The target was the [ribosomal protein bS18]-alanine N-acetyltransferase from Erysipelotrichales.

Target sequence: MLRKMEERDIQAVLEIEELCFTSRWSETMLRYEMSENEFASFYVYEAANEIVGFIDFWITFEECQLAQIAVHPSHRRKGIADLMMQKMESIANQEGCERITLEVRVSNTAARSLYAHYDYMELNIRKGYYSDNGEDALVMCKALGGGNA

Starting nanobody, numbered sequentially along the chain: EVQLVESGGGVVQPGGSLRLSCAASGFTSGFLVEYWYRQAAGIERELIASIYIGGGTDYADSVKGRFTISRDNSENTMYLQMNSLRAEDTGLYYCVKVYPGLALGDGGGLAIHWGQGTLVTVSS

Backbone model:
């Protein structure tokens, strides 16, 4: 079940951060994001009273930016990422966003293929984006509704 | 690649003011948070100020009311205005810029970039 993140979820989210990321968000960052960042939408996926995934995205006027998405390694390939991506797109459309953007490692061909399946297209390269190994990020973008230009 | 260049450090009298700048190049948007850290000789780095993408700020107790973090998005530059400087503010000041690390499945995490530091000396 997908719901907004609450303070009680912080430790579970930090555990998933540690399992999924080498350079993870701190507790202070998470607390700010859920309580103080008015642009952020932070959702958790709960199954059998356990948090097994989360998605965090920012909406600023016409733009939605995917900030984080993670699924607990033991719950992957169960459609959880699909549901979280669909929720983000639904909210972005409802808020009148014209596009969603994200960054992904150029070497992560599996994730790039997944985002292409959701109709995200390659936009440009951000050189040296990932500080752990100096890897470039591919910026991908999905146009929503279009309309207003 | 992302490069961070601090400037504005120098020697100042107690009670004086300095304005530090951190200019970023490489790309200009999409950051999560920027920080100022400082390090005095023989001490671990101290986080002193934060500014988040939404404009929210936070400060260490040691600098609250005296230091102000701000940002000029058009110049991709962060500032630290330091007023009422004290001898204990002496140290090397670093800017840090943190970007979301987006990975579905494996790896990624935050992309964290550090500047080289600018020296502030408050001499009595």
């Amino acid at each position: 079940m997908l719901r907004k993140m609450e303070e009680r979820d912080i430790q579970a989210v930090l555990e998933i951060e540690e399992l999924c990321f080498t350079s993870r968000w701190s507790e202070t960052m998470l607390r700010y994001e859920m309580s103080e960042n008015e642009f952020a939408s932070f959702y958790v996926y709960e199954a059998a009273n356990e948090i097994v995934g989360f998605i965090d995205f920012w909406i600023t006027f016409e733009e939605c930016q995917l900030a984080q998405i993670a699924v607990h390694p033991s719950h992957r390939r169960k459609g959880i990422a699909d549901l979280m991506m669909q929720k983000m797109e639904s909210i972005a459309n409802q808020e009148g966003c014209e596009r969603i953007t994200l960054e992904v490692r150029v070497s992560n061909t599996a994730a790039r293929s997944l985002y292409a399946h959701y109709d995200y297209m390659e936009l440009n390269i951000r050189k040296g984006y990932y500080s752990d190994n100096g890897e470039d990020a591919l910026v991908m973008c999905k146009a929503l509704g279009g309309g207003n230009a | 690649e992302v490069q961070l260049v601090e400037s504005g450090g120098g020697v100042v009298q107690p009670g004086g003011s300095l304005r530090l700048s951190c200019a970023a190049s490489g790309f200009t948007s999409g950051f999560l948070v920027e920080y100022w850290y400082r390090q005095a000789a023989g001490i671990e780095r101290e986080l002193i100020a934060s500014i988040y993408i939404g404009g929210g700020t936070d400060y260490a107790d040691s600098v609250k009311g005296r230091f102000t973090i701000s940002r000029d998005n058009s110049e991709n530059t962060m500032y630290l205005q330091m007023n009422s400087l004290r001898a204990e503010d002496t140290g090397l000041y670093y800017c840090v810029k943190v970007y979301p690390g987006l990975a579905l499945g494996d790896g990624g995490g935050l992309a964290i970039h550090w500047g080289q530091g600018t020296l502030v000396t408050v001499s009595s």

All structures and binding outcomes described here came from computational prediction, and none was measured.

With Leu32 to Val in CDR1, the binder was predicted to rank above the starting design. Valine packed against the same target residues as leucine had, Trp25, Met29 and Trp58, and the backbone of binder Gly30 gained a hydrogen bond to target Gln65. The shorter side chain may have let the loop settle while still covering this hydrophobic patch. This mutant became the reference, the design on which further edits were made and against which they were judged.

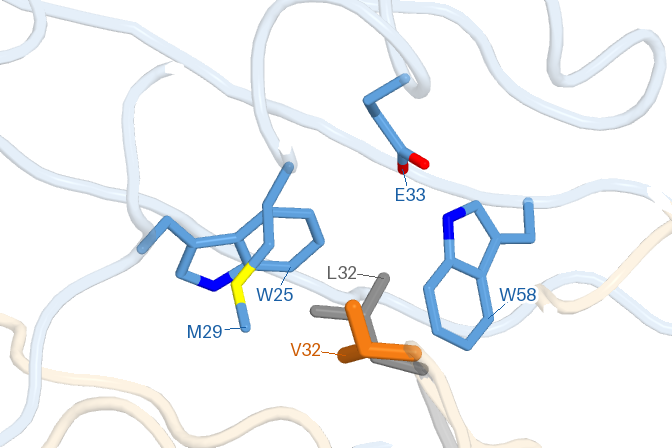
Leu32 to Val beside target Trp25, Met29 and Trp58, with the old side chain in gray, the new one in orange and target residues in blue. The close-ups each come from a single predicted structure, whose polar contacts are dashed; the description keeps to bonds found in a majority of the models.

The Phe31 to Leu mutant was a weaker predicted binder than the reference. Phenylalanine had only grazed target Trp58, whereas leucine packed against Trp58 and Gln65. Binder Val33, Tyr37 and Leu47 also gained contacts, but Val32 lost its packing on target Trp25 and Trp58, and the Gly30 hydrogen bond disappeared. Drawing position 31 into the interface apparently displaced more useful interactions, and the edit was dropped.

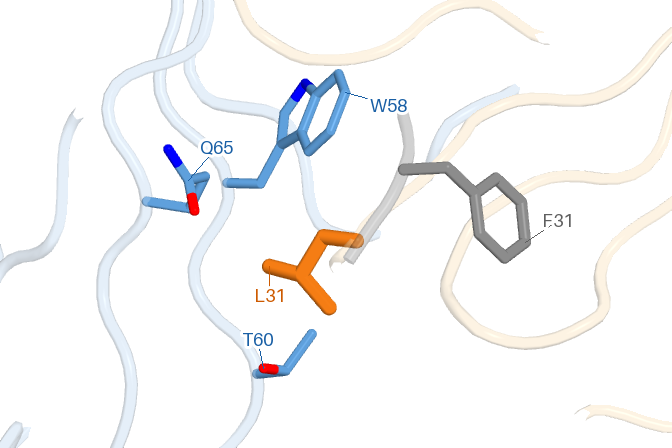
Phe31 to Leu near target Trp58, Thr60 and Gln65, with the old binder laid onto the new pose.

Gly54 to Asp in CDR2, together with Leu102 to Phe in CDR3, seemed not to matter for predicted binding. Where glycine had made little contact, aspartate hydrogen-bonded to target Tyr32 and the Glu38 backbone, but also sat near the like charge of Glu38. Binder Phe102 kept much of the leucine's packing, adding target Val104 while losing target Gln68 and Leu102. Gains and costs may have cancelled, and neither edit was kept.

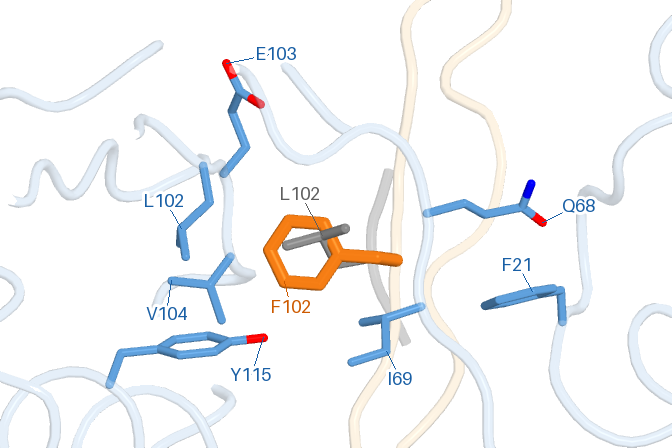
Binder Leu102 to Phe among target Gln68, Ile69, Leu102, Glu103, Val104 and Tyr115.

When the binder underwent Ile112 to Gly in CDR3, its complex was expected to form far less readily. Ile112 had hydrogen-bonded to target Ser131 through its backbone, which glycine could also do in principle. The mutant could not be placed reliably on the target, so a loosening of the loop was only a possible explanation. Isoleucine was retained.

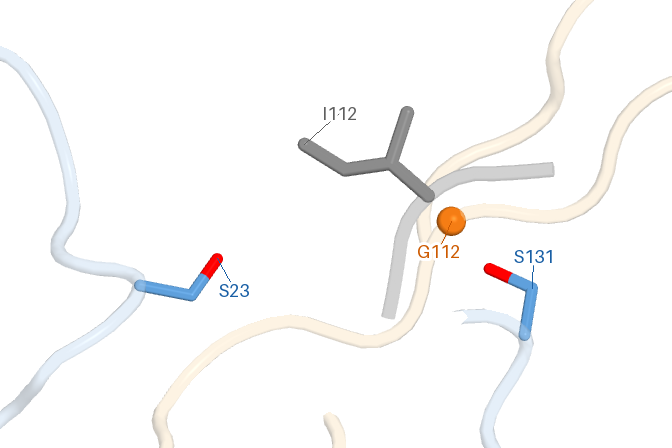
Ile112 to Gly near target Ser23 and Ser131.

Upon the edit of Tyr52 to Met in CDR2, the modelled complex formed far less readily. Binder Tyr52 had rested against Tyr32 on a target helix, and with methionine no dependable binding arrangement emerged. A flexible chain was probably a poor substitute for the tyrosine ring, and the reference stood.

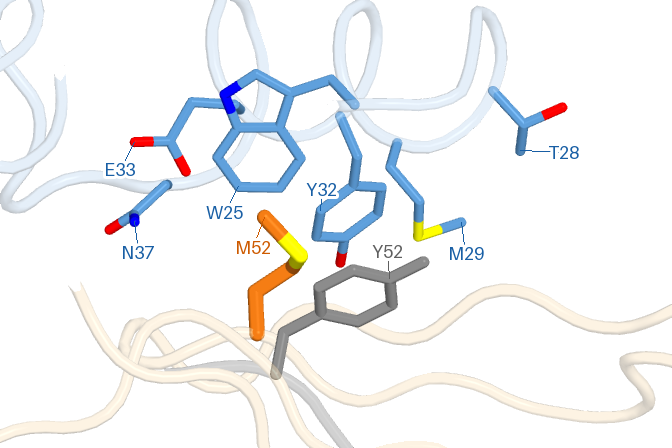
Tyr52 to Met near target Thr28, Met29, Tyr32 and Asn37.

Val32 to Pro with Ile112 to Glu yielded a binder predicted to grip the target far less firmly than the reference. Its position on the target was too uncertain for contacts to be read. Proline may have distorted CDR1 where valine had covered target Trp25, Met29 and Trp58, or glutamate may have disturbed the backbone bond to target Ser131. The effects could not be separated, and both edits were discarded.

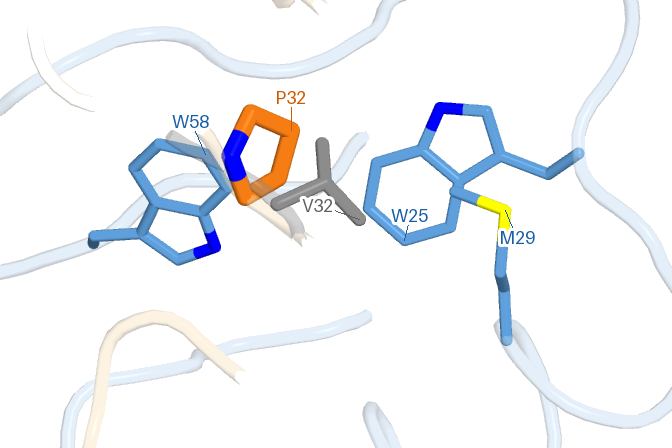
Val32 to Pro beside target Trp25, Met29 and Trp58.

With Gly54 to Trp and Leu104 to Tyr, the binder ranked alongside the reference in predicted binding. Trp54 hydrogen-bonded to target Asn37 and lay against Phe39 and Thr60, but binder Gly56 lost its backbone bond to target Tyr32. In CDR3, Tyr104 kept contact with target Ala81 and Leu114 and traded Ile69 for Val71 and Ala111. The larger rings found room without evident net benefit and were not carried forward.

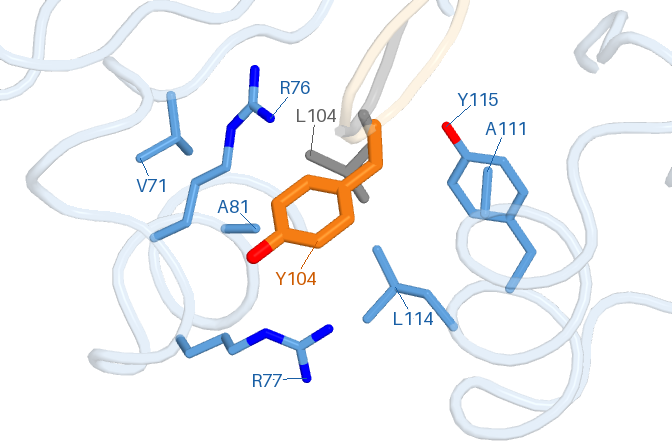
Leu104 to Tyr among target Val71, Ala81, Ala111 and Leu114.

The mutant carrying Gly54 to Trp alone was about the same as the reference in computed binding. Tryptophan again bonded to target Asn37 and packed against Phe39, while contacts from binder Gly30 to target Gln65 and from binder Leu102 to target Glu103 were lost. These losses may have offset the local gain, and glycine stayed.

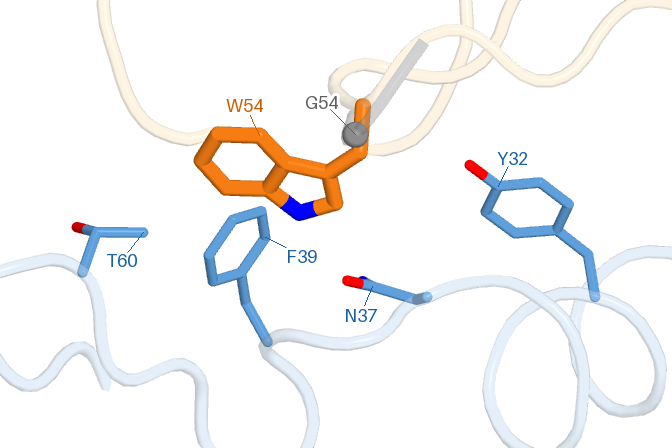
Gly54 to Trp near target Tyr32, Asn37, Phe39 and Thr60.

Tyr52 to Phe combined with Gly55 to Ile seemed to hurt predicted binding severely. Tyr52 had packed against target Tyr32 and Gly55 had just brushed it, but the mutant gave no trustworthy complex for comparison. The missing hydroxyl, the added bulk at a loop glycine, or both could have been responsible. Neither edit was kept.

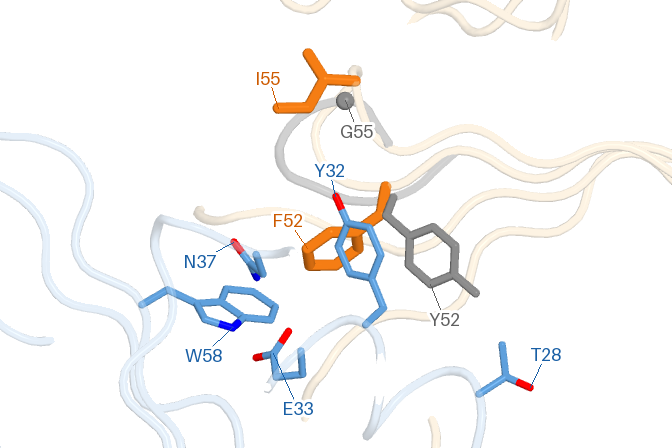
Tyr52 to Phe and Gly55 to Ile near target Thr28, Tyr32 and Asn37, with the mutant laid onto the earlier design's pose.

When the binder underwent Tyr52 to Val, its complex was expected to form less readily. Valine still met target Tyr32 and also reached Asn37, but the binder shifted. Despite new contacts from binder Glu1, Val33 and Tyr35, packing was lost between Val32 and target Trp25, Pro100 and target Ala67, and Leu102 and target Leu66. This suggested that tyrosine helped seat the whole binder, and it was retained.

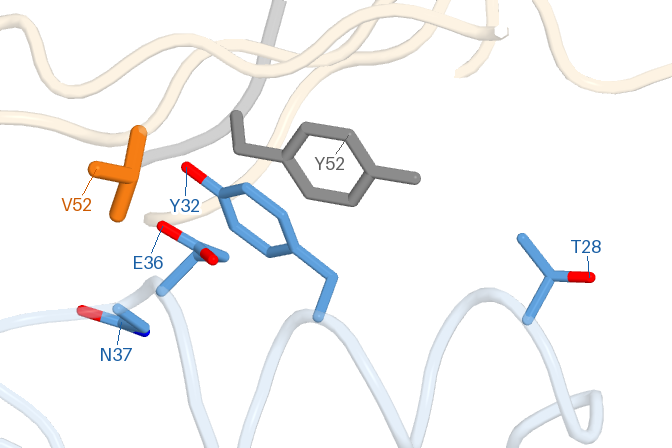
Tyr52 to Val beside target Thr28, Tyr32, Glu36 and Asn37.

Upon the edit of Tyr52 to Ile, the modelled complex formed far less readily, and no credible placement was found. Taken with the methionine and valine mutants, this implied that hydrophobicity alone was insufficient opposite target Tyr32. The reference was unchanged.

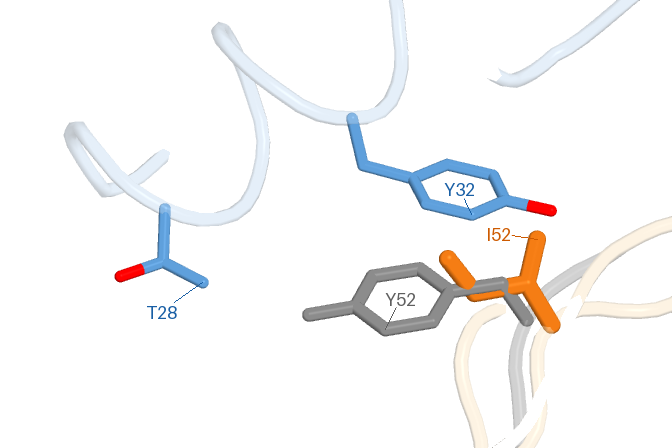
Tyr52 to Ile near target Thr28 and Tyr32, with the mutant laid onto the earlier design's pose.

Ile53 to Phe in CDR2 yielded a binder predicted to grip the target more firmly than the reference. Isoleucine had packed only against target Trp58, while phenylalanine spanned Phe39, Trp58 and Thr60. The broad ring probably suited this largely aromatic surface well enough to outweigh contacts lost by binder Val32, Leu102 and Ala103. This mutant became the reference.

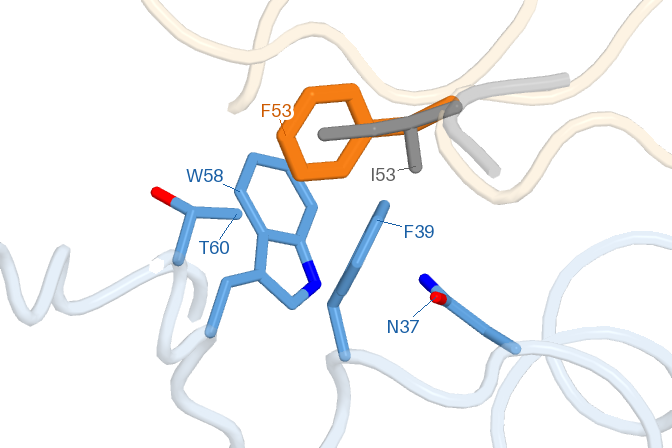
Ile53 to Phe among target Asn37, Phe39, Trp58 and Thr60.

With Gly30 to Arg in CDR1 and Ala111 to Pro in CDR3, the binder was predicted to rank above the reference. Glycine had offered only a backbone bond to target Gln65. Arginine lay against target Trp58, hydrogen-bonded to Thr60 and Gln65, and formed a salt bridge with Glu63, its long chain and charged tip matching the mixed chemistry of these strands.

Pro111 kept the alanine's contact with target Tyr129 and added Tyr130, perhaps also stiffening the loop. The backbone of binder Gly101 gained bonds to target Ala67 and Tyr130, although binder Leu102 and Leu104 lost some packing. Neither edit could be credited alone, and both passed into the new reference.

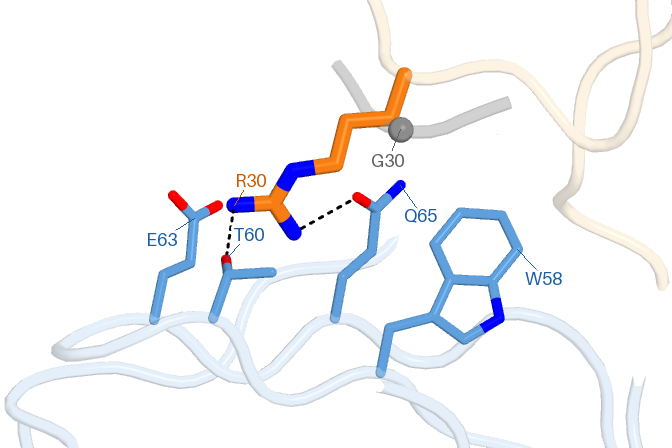
Gly30 to Arg beside target Trp58, Thr60, Glu63 and Gln65.

The Tyr35 to Gly mutant was a weaker predicted binder than the reference. This CDR1 tyrosine had only skimmed target Met29. Glycine made no lasting contact, and binder Tyr52 now packed against Met29. The contacts did not explain the decline, though the tyrosine may have supported the binder's own structure. It was retained.

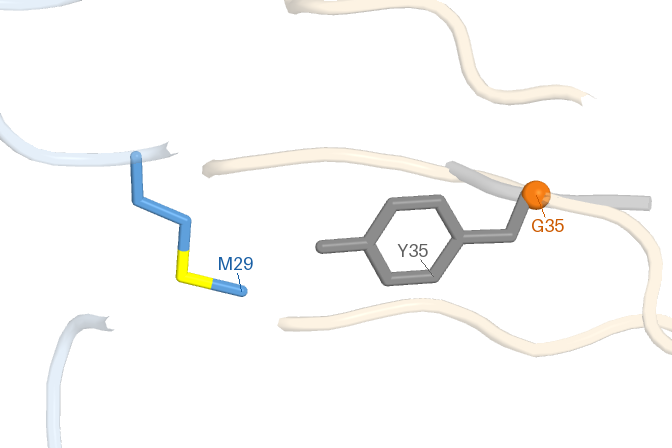
Tyr35 to Gly near target Met29.

Phe31 to Thr seemed to help predicted binding. Like phenylalanine, threonine scarcely reached target Trp58, while neighbouring Arg30 moved its packing from target Gln65 to Thr60. The contacts gave no clear cause, but a small polar residue may have let its neighbours settle without intruding on the interface as leucine had. The edit was kept.

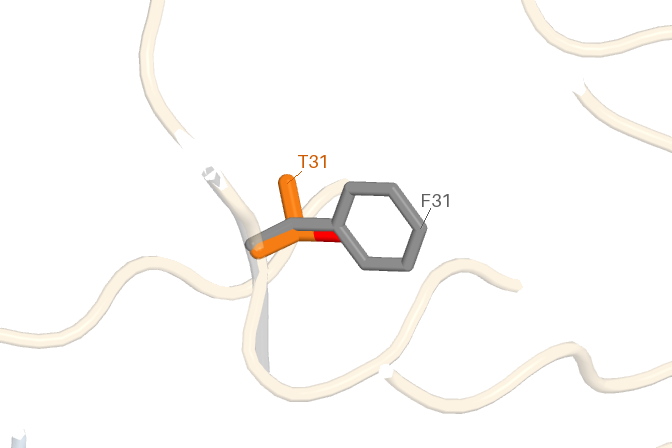
Phe31 to Thr, with no target residue close enough to be drawn.

The best design overall carried Gly30 to Arg, Phe31 to Thr, Leu32 to Val, Ile53 to Phe and Ala111 to Pro. It ranked far above the starting nanobody in predicted binding, and its interface was modelled with confidence.

Final sequence: EVQLVESGGGVVQPGGSLRLSCAASGFTSRTVVEYWYRQAAGIERELIASIYFGGGTDYADSVKGRFTISRDNSENTMYLQMNSLRAEDTGLYYCVKVYPGLALGDGGGLPIHWGQGTLVTVSS

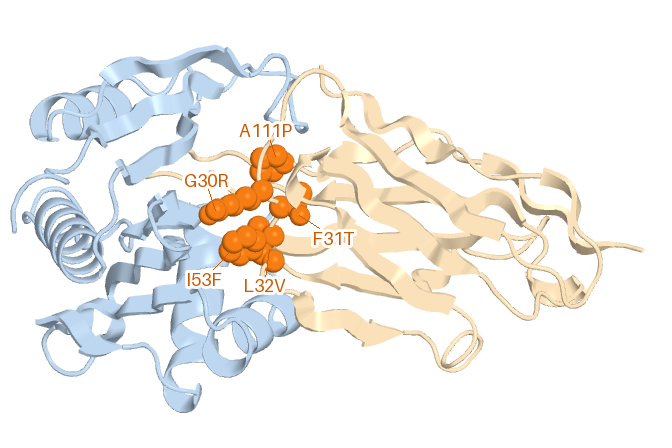
The whole final complex, with the target in pale blue, the binder in pale orange and side chains that differ from the start as orange spheres.

Overall, the predictions favored a binder that surrounded target Trp58 with complementary side chains: a compact hydrophobic residue at position 32 that also met target Trp25, an aromatic ring at 53 that reached target Phe39, and an arginine at 30, tested only alongside Pro111, that paired with target Glu63. They favored tyrosine at 52 against target Tyr32, and a small polar residue at 31. In CDR3, binder Tyr99 and Pro111 lay against target Tyr129, Pro100 and Leu104 supplied hydrophobic packing, and Asp106 paired with target Arg105. Backbone hydrogen bonds tied this loop to target Thr22, Ser23, Ala67, Ile69 and Ser131.

The predictions disfavored aliphatic replacements at binder position 52, leucine at 31, and glycine at 35 or 112, as well as Pro32 with Glu112 and Phe52 with Ile55. Larger side chains at 54, alone or with an aromatic residue at 102 or 104, were tolerated but brought no predicted gain.